# Side-chain swaps in a nanobody against a Roseomonas cytosolic protein

The target was a cytosolic protein from Roseomonas.

Target sequence: MSAVRCFLDLSTAHLSDEDRALLDACAGHDTGEVLCARTPYGWFVFASEERPEISDTLWGLFQAARGQGCEYLLFDRDAPMLEDFATFEWNA

Starting nanobody, numbered sequentially along the chain: EVQLVESGGGLVQPGRSLTLSCAASGFISSFIDTGWYRQAPGKQRELVAAIILTRTDYADSVKGRFTISRDNAKNSIYLQMNSLRPEDTALYYCAALEFSSFETYWGQGTQVTVSS

Predicted starting complex, target first:
């Protein structure tokens, strides 16, 4: 087993309000649809190989991470945006 | 099991400085993020400062006055608090998200009281 694990580091701008609500509902719970945890300005998320009940947009991000050999996504407000994926506006 | 232990709190006068320390029993290089939170009586716990990967961030109320840092060799996280105000009075907690477990570990807290 490799001692190196990889995650895709990207902006919370890629999460819709619905995606954020889903991640908040799952964070810190073993029984949620998505294995994830809340970080100070975002979420740390396990990119499962089988699709859970999530949006097309979030599933696309899971697949993007897996396509780069990454098992995780780190969403953070100060991380860069990915050009090929949708971004969403928020009310501050 | 990871344990976080804070120290360095106390009673200080406004305008003075304190340094809080957070010692970890596990390797802090395995944390996705580390941070300091505070909770005043009757209020919700709030983020004060965080290190996320290599990025640092601060609550607006402490920018320019507080500095978070980490020392991997000493397995510790620090909060330098300058120009303390009575509004900074709170129980200060250190917290860390451990990579593989998806668990956030919390310390027991250290009290900071800023009073004349």

All structures and binding outcomes here were computed predictions, and none was measured in an assay.

## Trial 1: I32Y+D33H

Binding-wise, the I32Y+D33H variant was predicted to be impaired relative to the start. In CDR1, I32 had rested against target F44 and L74, and D33 against target T39 and P40. The variant could not be placed reliably on the target, and neither swap could be blamed alone. Both were dropped.

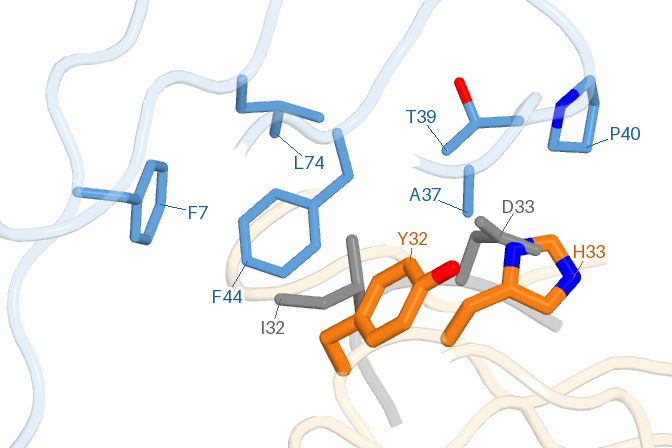
I32Y+D33H near target T39, P40, F44 and L74, with old side chains in gray, new ones in orange and target residues in blue. These views use one predicted model apiece and draw its polar contacts as dashes; a bond that most other predictions lack is treated as absent in the text.

## Trial 2: R55Y+F99L

After R55Y+F99L, the binder showed a loss in predicted affinity, so the start was retained. R55 in CDR2 had formed salt bridges with target D9 and D76, while F99 in CDR3 had touched target R5, F44 and Y72. No dependable pose emerged. Losing the positive charge may have mattered, but the pair did not isolate it.

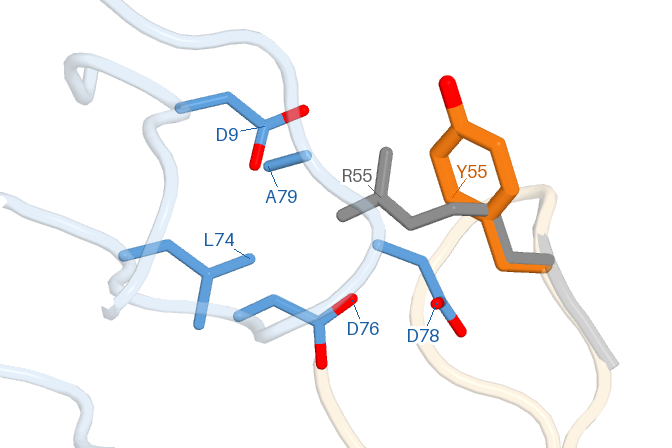
R55Y laid onto the earlier design's pose, near target D9, D76 and D78.

## Trial 3: I32T+R55H

When I32T+R55H was applied, modelled binding weakened, and the pair was discarded. Threonine brought a hydroxyl to the position beside nonpolar target F44 and L74. Histidine, shorter than arginine and mostly neutral, was unlikely to preserve the salt bridges. Either could have contributed, though the variant's placement was uncertain.

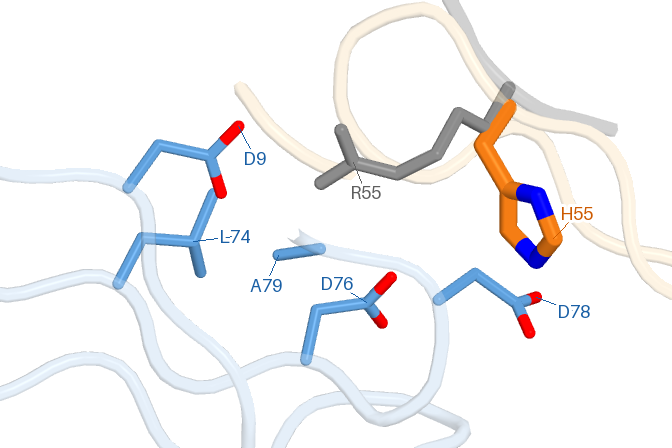
R55H laid onto the earlier design's pose, near target D9, D76 and D78.

## Trial 4: F99V

Binding-wise, the F99V variant was predicted to be about unchanged. The smaller CDR3 side chain lost target R5 but still reached target F44 and Y72, suggesting that an aromatic ring was dispensable here. The start remained the best design so far.

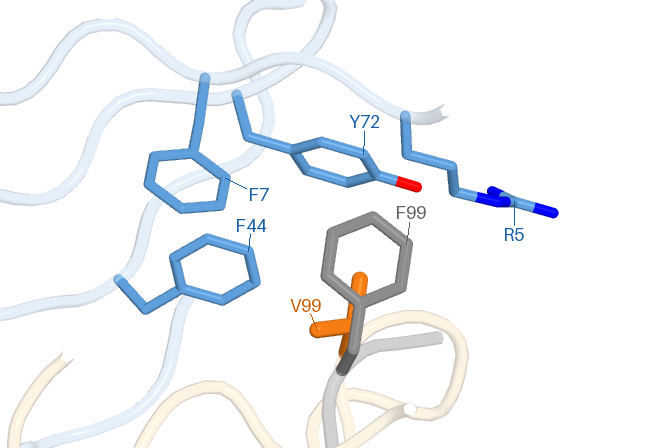
F99V with target R5, F7, F44 and Y72.

## Trial 5: F99L+F102L

After F99L+F102L, computed affinity fell below that of the start, and neither CDR3 swap was kept. F102 had lain across target L35, C36, F44, V45, F46 and Y72, a largely nonpolar patch formed mostly by strands. The leucines' contacts were unresolved. Since position 99 had tolerated valine, F102L was the likelier cause, although it was not tested alone.

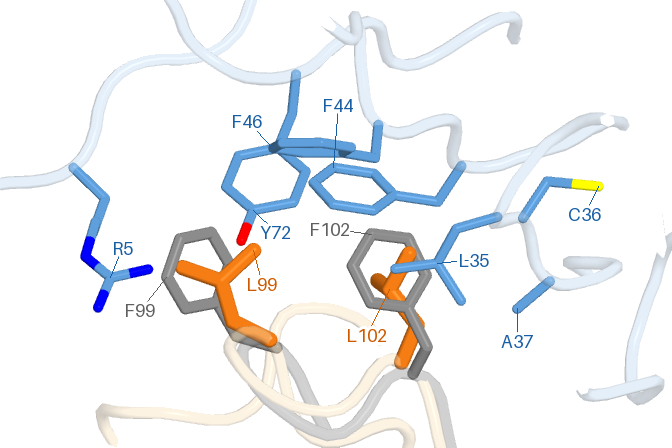
F99L+F102L with target R5, L35, F44, F46 and Y72.

## Trial 6: I52K

When I52K was applied, the predicted hold on the target weakened, and isoleucine stayed. This CDR2 residue had leaned on target P40. The lysine variant had no clear binding position; the cost of partly burying a charge was one possible reason.

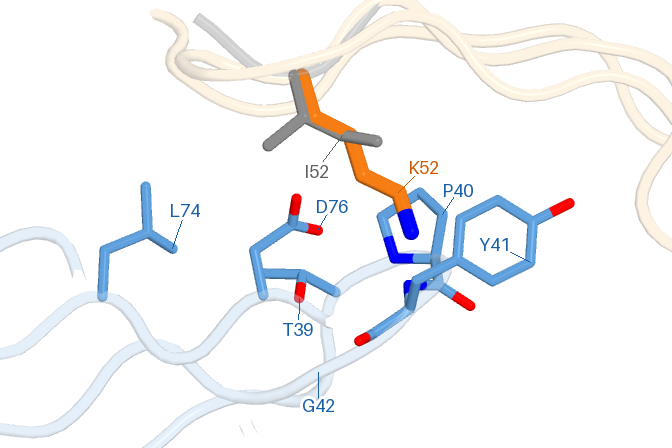
I52K laid onto the earlier design's pose, near target P40, Y41, L74 and D76.

## Trial 7: F102Y

Predicted binding of the F102Y variant was impaired, and the swap was dropped. Tyrosine added only a hydroxyl to the CDR3 ring, yet no convincing complex resulted. The patch around target F44, V45 and F46 may have lacked the room or the hydrogen-bond partner for that polar group.

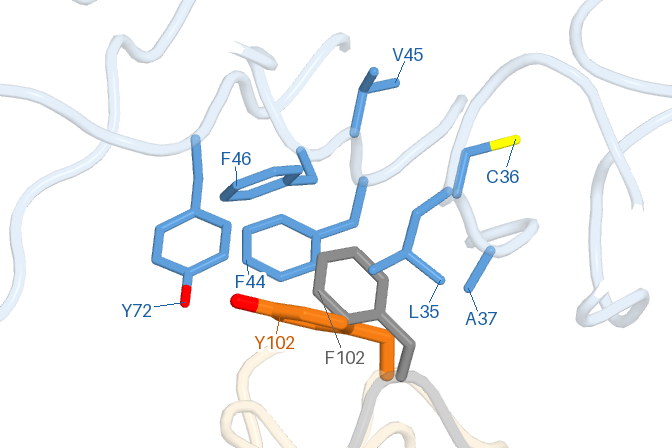
F102Y laid onto the earlier design's pose, near target L35, F44, V45, F46 and Y72.

## Trial 8: D33F

After D33F, the binder showed a gain in predicted affinity over the start. In CDR1, phenylalanine met target T39 and P40, as aspartate had. Elsewhere, binder I52 gained contact with target D76, and binder F102 with target A37. A nonpolar ring probably suited the proline surface better than a carboxylate, which prefers to stay hydrated. The D33F variant became the best design so far.

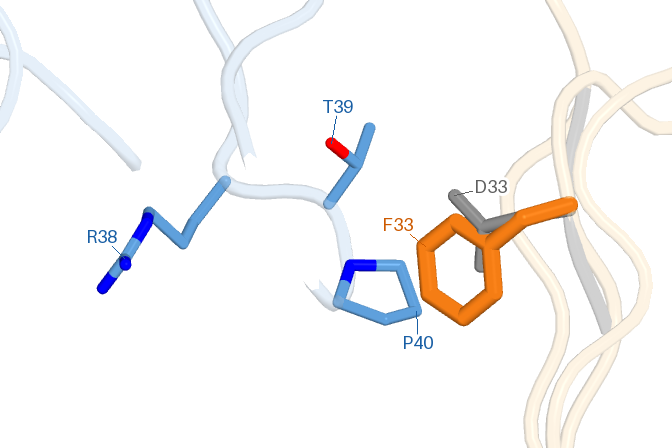
D33F with target R38, T39 and P40.

## Trial 9: R55L+L97F

When R55L+L97F was applied to the D33F design, modelled binding weakened sharply, and both swaps were rejected. Leucine at 55 could not form salt bridges, while phenylalanine added bulk where L97 in CDR3 had met target A37 and F44. Their effects could not be separated, and the new geometry was unreliable.

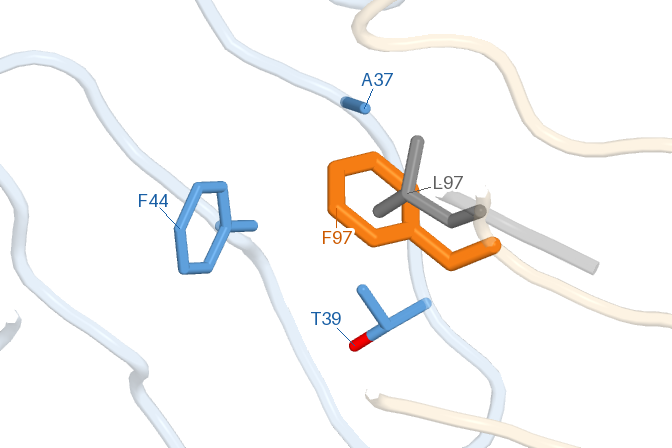
L97F with target A37, T39 and F44.

## Trial 10: R55E

Binding-wise, the R55E variant was predicted to be severely impaired, so arginine stayed. Besides pairing with target D9 and D76, R55 had lain against target D78 and A79. Glutamate would have brought a negative charge into this acidic cluster. Repulsion and lost salt bridges were a plausible explanation, though there was no trustworthy pose to confirm it.

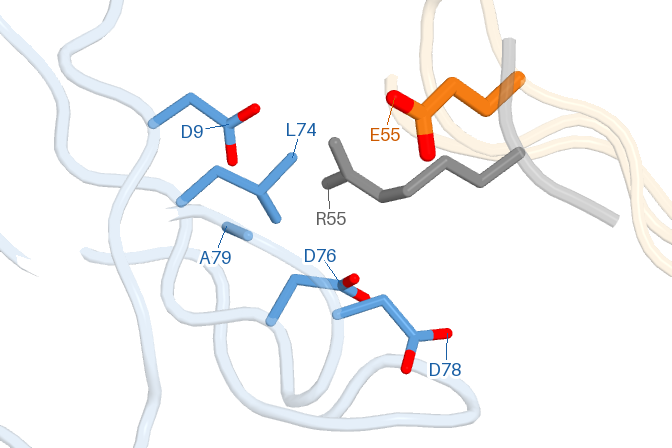
R55E with target D9, D76, D78 and A79.

## Trial 11: R55N+L97V

After R55N+L97V, the binder showed a large loss in computed affinity relative to the best design so far and could not be positioned with confidence. Asparagine lacked arginine's reach and charge, and valine offered less surface to target A37 and F44. Either or both may have been responsible, and neither was kept.

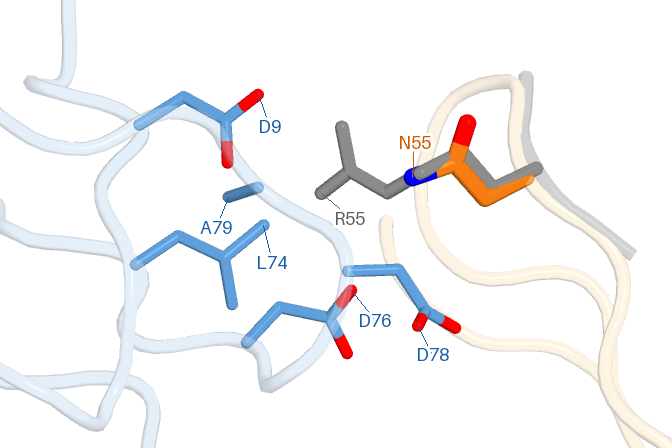
R55N laid onto the earlier design's pose, near target D9, D76 and D78.

## Trial 12: I32T

When I32T was applied, predicted binding weakened greatly, and the swap was discarded. Threonine branches like isoleucine but is smaller and more polar, which probably made it a poor CDR1 partner for target F44 and L74. Its own contacts could not be established.

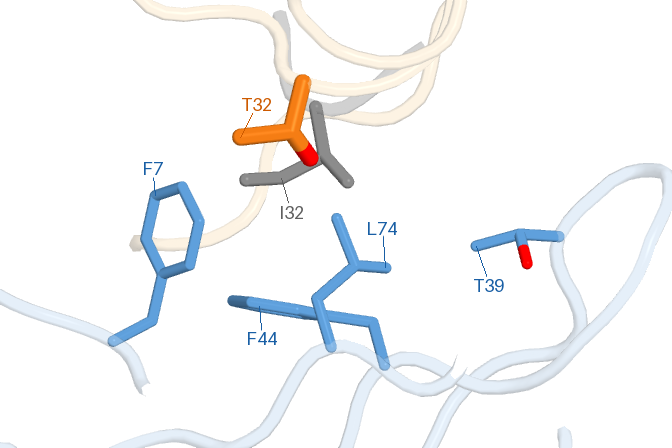
I32T laid onto the earlier design's pose, near target F7, F44 and L74.

## Trial 13: I52L

Binding-wise, the I52L variant was predicted to be improved. In CDR2, isoleucine had touched target P40, Y41 and D76; leucine exchanged P40 for target L74. Binder A50 shifted from target P40 to Y41, binder D57 gained a hydrogen bond to that tyrosine, and binder R55 gained a salt bridge with target D78. Meanwhile, binder I32 lost target L74, and binder F33 lost target T39.

Moving the side chain's branch while keeping it nonpolar apparently let CDR2 settle more favorably. I52L was carried forward with D33F.

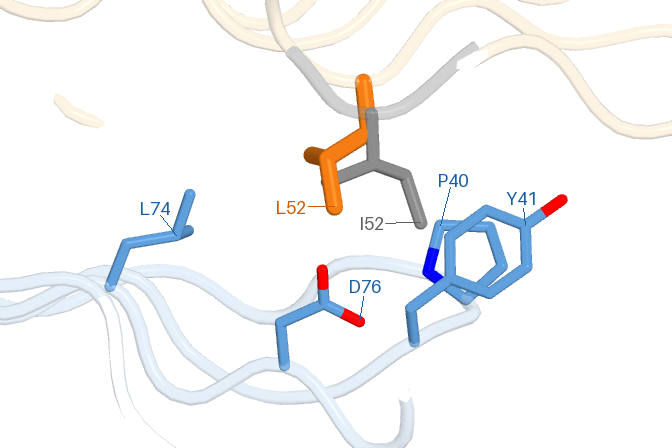
I52L with target P40, Y41, L74 and D76.

## Trial 14: L53G+F99V

After L53G+F99V, predicted affinity rose above that of the best design so far, and both swaps were kept. L53 in CDR2 had pressed against target F7 and L74, which glycine only grazed. V99 retained phenylalanine's contacts with target R5, F44 and Y72. Binder I32 regained target L74, binder L52 reached target T39, and binder R55 gave up target D78 while forming a salt bridge with target D9.

Glycine may have given its neighbors room to adjust, but this trial alone could not divide the credit.

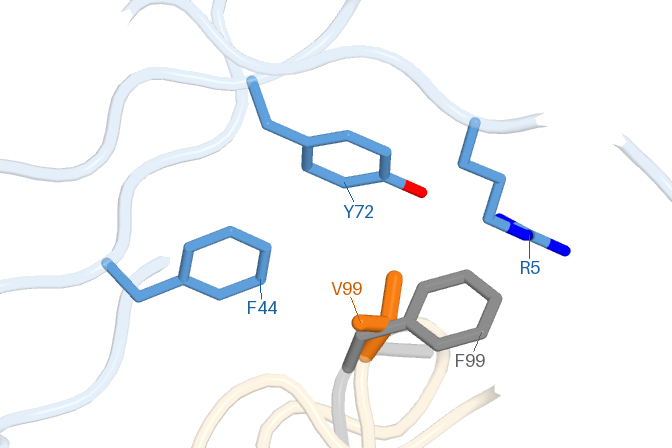
F99V with target R5, F44 and Y72.

## Trial 15: V99F

When V99F was applied, modelled binding persisted about unchanged, so valine stayed. The restored ring added target F7 to valine's contacts, and binder L97 gained target F44, without evident benefit. Because this variant still carried G53, it pointed to L53G as the likely source of the preceding gain.

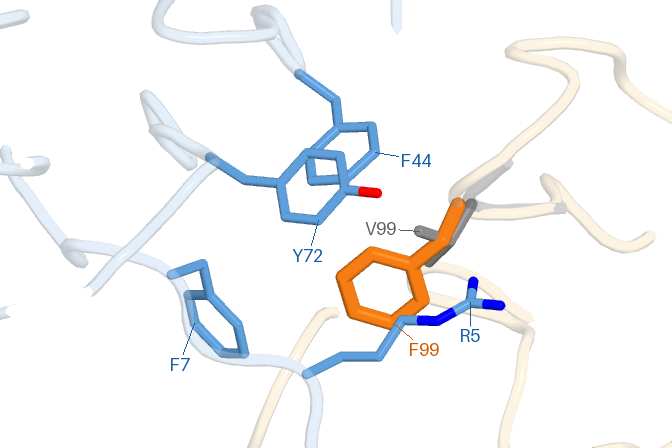
V99F with target R5, F7, F44 and Y72.

## Trial 16: S100D

Predicted binding of the S100D variant was essentially unchanged, and the swap was not adopted. Serine in CDR3 had only brushed target R5, whereas aspartate formed a salt bridge with it. The attraction may have been offset by the cost of drawing the charged groups out of water.

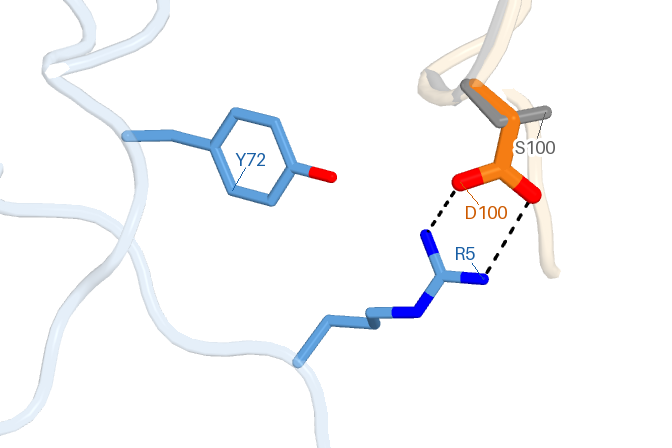
S100D with target R5 and Y72.

## Trial 17: V99I

After V99I, computed affinity was on a par with the best design so far. Isoleucine kept target F44 and Y72 but lost target R5, again suggesting that this CDR3 position accepted several nonpolar shapes. Valine was retained.

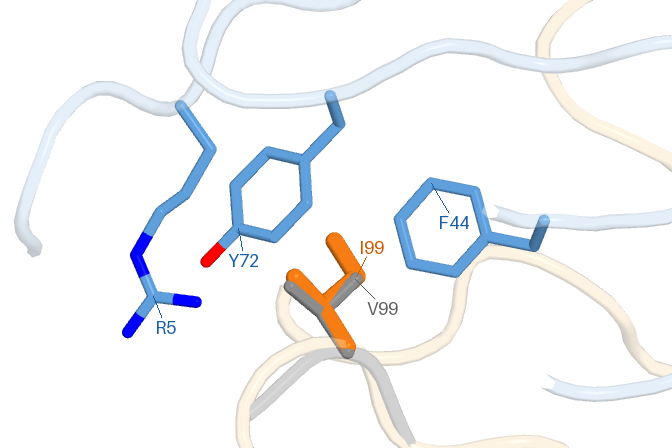
V99I with target R5, F44 and Y72.

## Trial 18: F33W

When F33W was applied, predicted binding weakened, and phenylalanine stayed. The larger CDR1 ring kept target P40 and added target T39. Binder L52 gained target P40, and binder R55 settled against target D76 and D78, but binder A50 lost target Y41 and binder F102 lost target A37. These mixed changes did not clearly explain the result; tryptophan's bulk may have disturbed the wider fit.

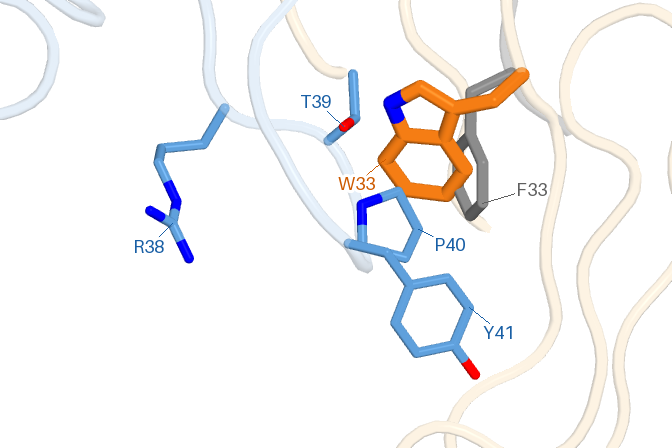
F33W with target R38, T39, P40 and Y41.

## Trial 19: I32L

Binding-wise, the I32L variant was predicted to be severely impaired, and it was dropped. Leucine touched target F7, F44 and L74 just as isoleucine had, so the local contacts offered no explanation. Farther away, framework residue L47 lost target Y41, binder L52 lost target T39 and D76, and binder E103 approached the like-charged target D30. Altered branching in CDR1 may have shifted how the whole nanobody sat.

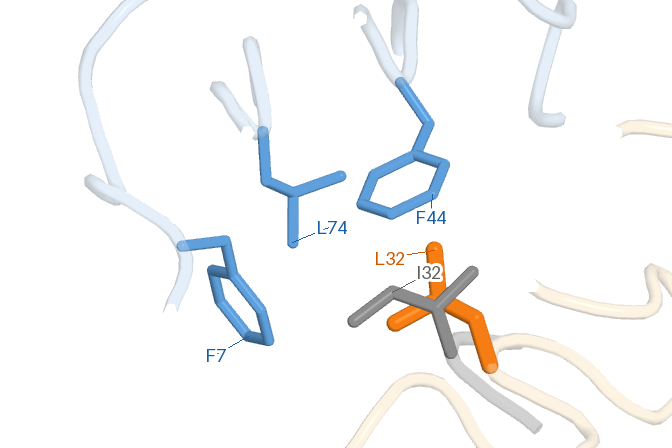
I32L with target F7, F44 and L74.

## The final design and what the predictions favored

The best design overall carried D33F+I52L+L53G+F99V. It was predicted to bind far better than the start, with moderate confidence in its modelled interface.

Final sequence: EVQLVESGGGLVQPGRSLTLSCAASGFISSFIFTGWYRQAPGKQRELVAAILGTRTDYADSVKGRFTISRDNAKNSIYLQMNSLRPEDTALYYCAALEVSSFETYWGQGTQVTVSS

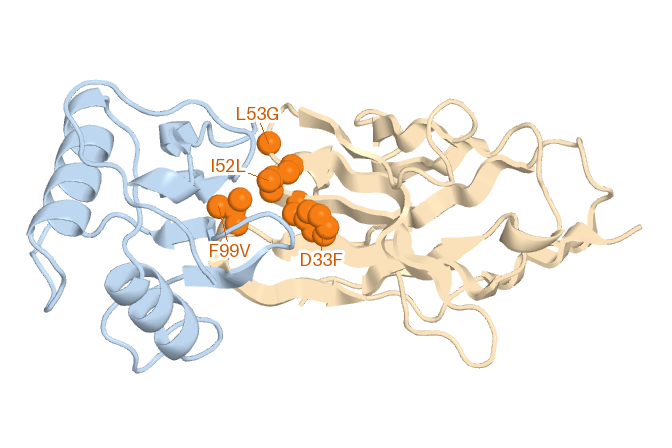
The whole final complex, with the target in pale blue, the binder in pale orange and side chains that differ from the start as orange spheres.

The predictions favored closely fitted nonpolar side chains over the target's strands. Binder I32 covered target F7, F44 and L74, while binder F102 spanned target L35 to A37, F44 to F46 and Y72, with binder L97 also meeting target A37. At binder position 99, valine, isoleucine and phenylalanine served about equally.

Around the target's P40 and Y41 loop, the predictions preferred phenylalanine at binder position 33 and leucine at 52, supported by binder L47, A50 and the hydrogen bond from D57. Glycine at binder position 53 appeared helpful despite making little contact. Acidic target D9 and D76 were best matched by the long, positive side chain of binder R55; every variant that replaced it fared worse, although only glutamate was tested alone.

The changes to avoid, by these predictions, were a negative charge at binder position 55, lysine at 52, added polarity at 32 or 102, and aspartate or the bulkier tryptophan at 33. Shape seemed to matter alongside chemistry, since the same isoleucine-to-leucine swap improved predicted binding at position 52 and greatly weakened it at 32.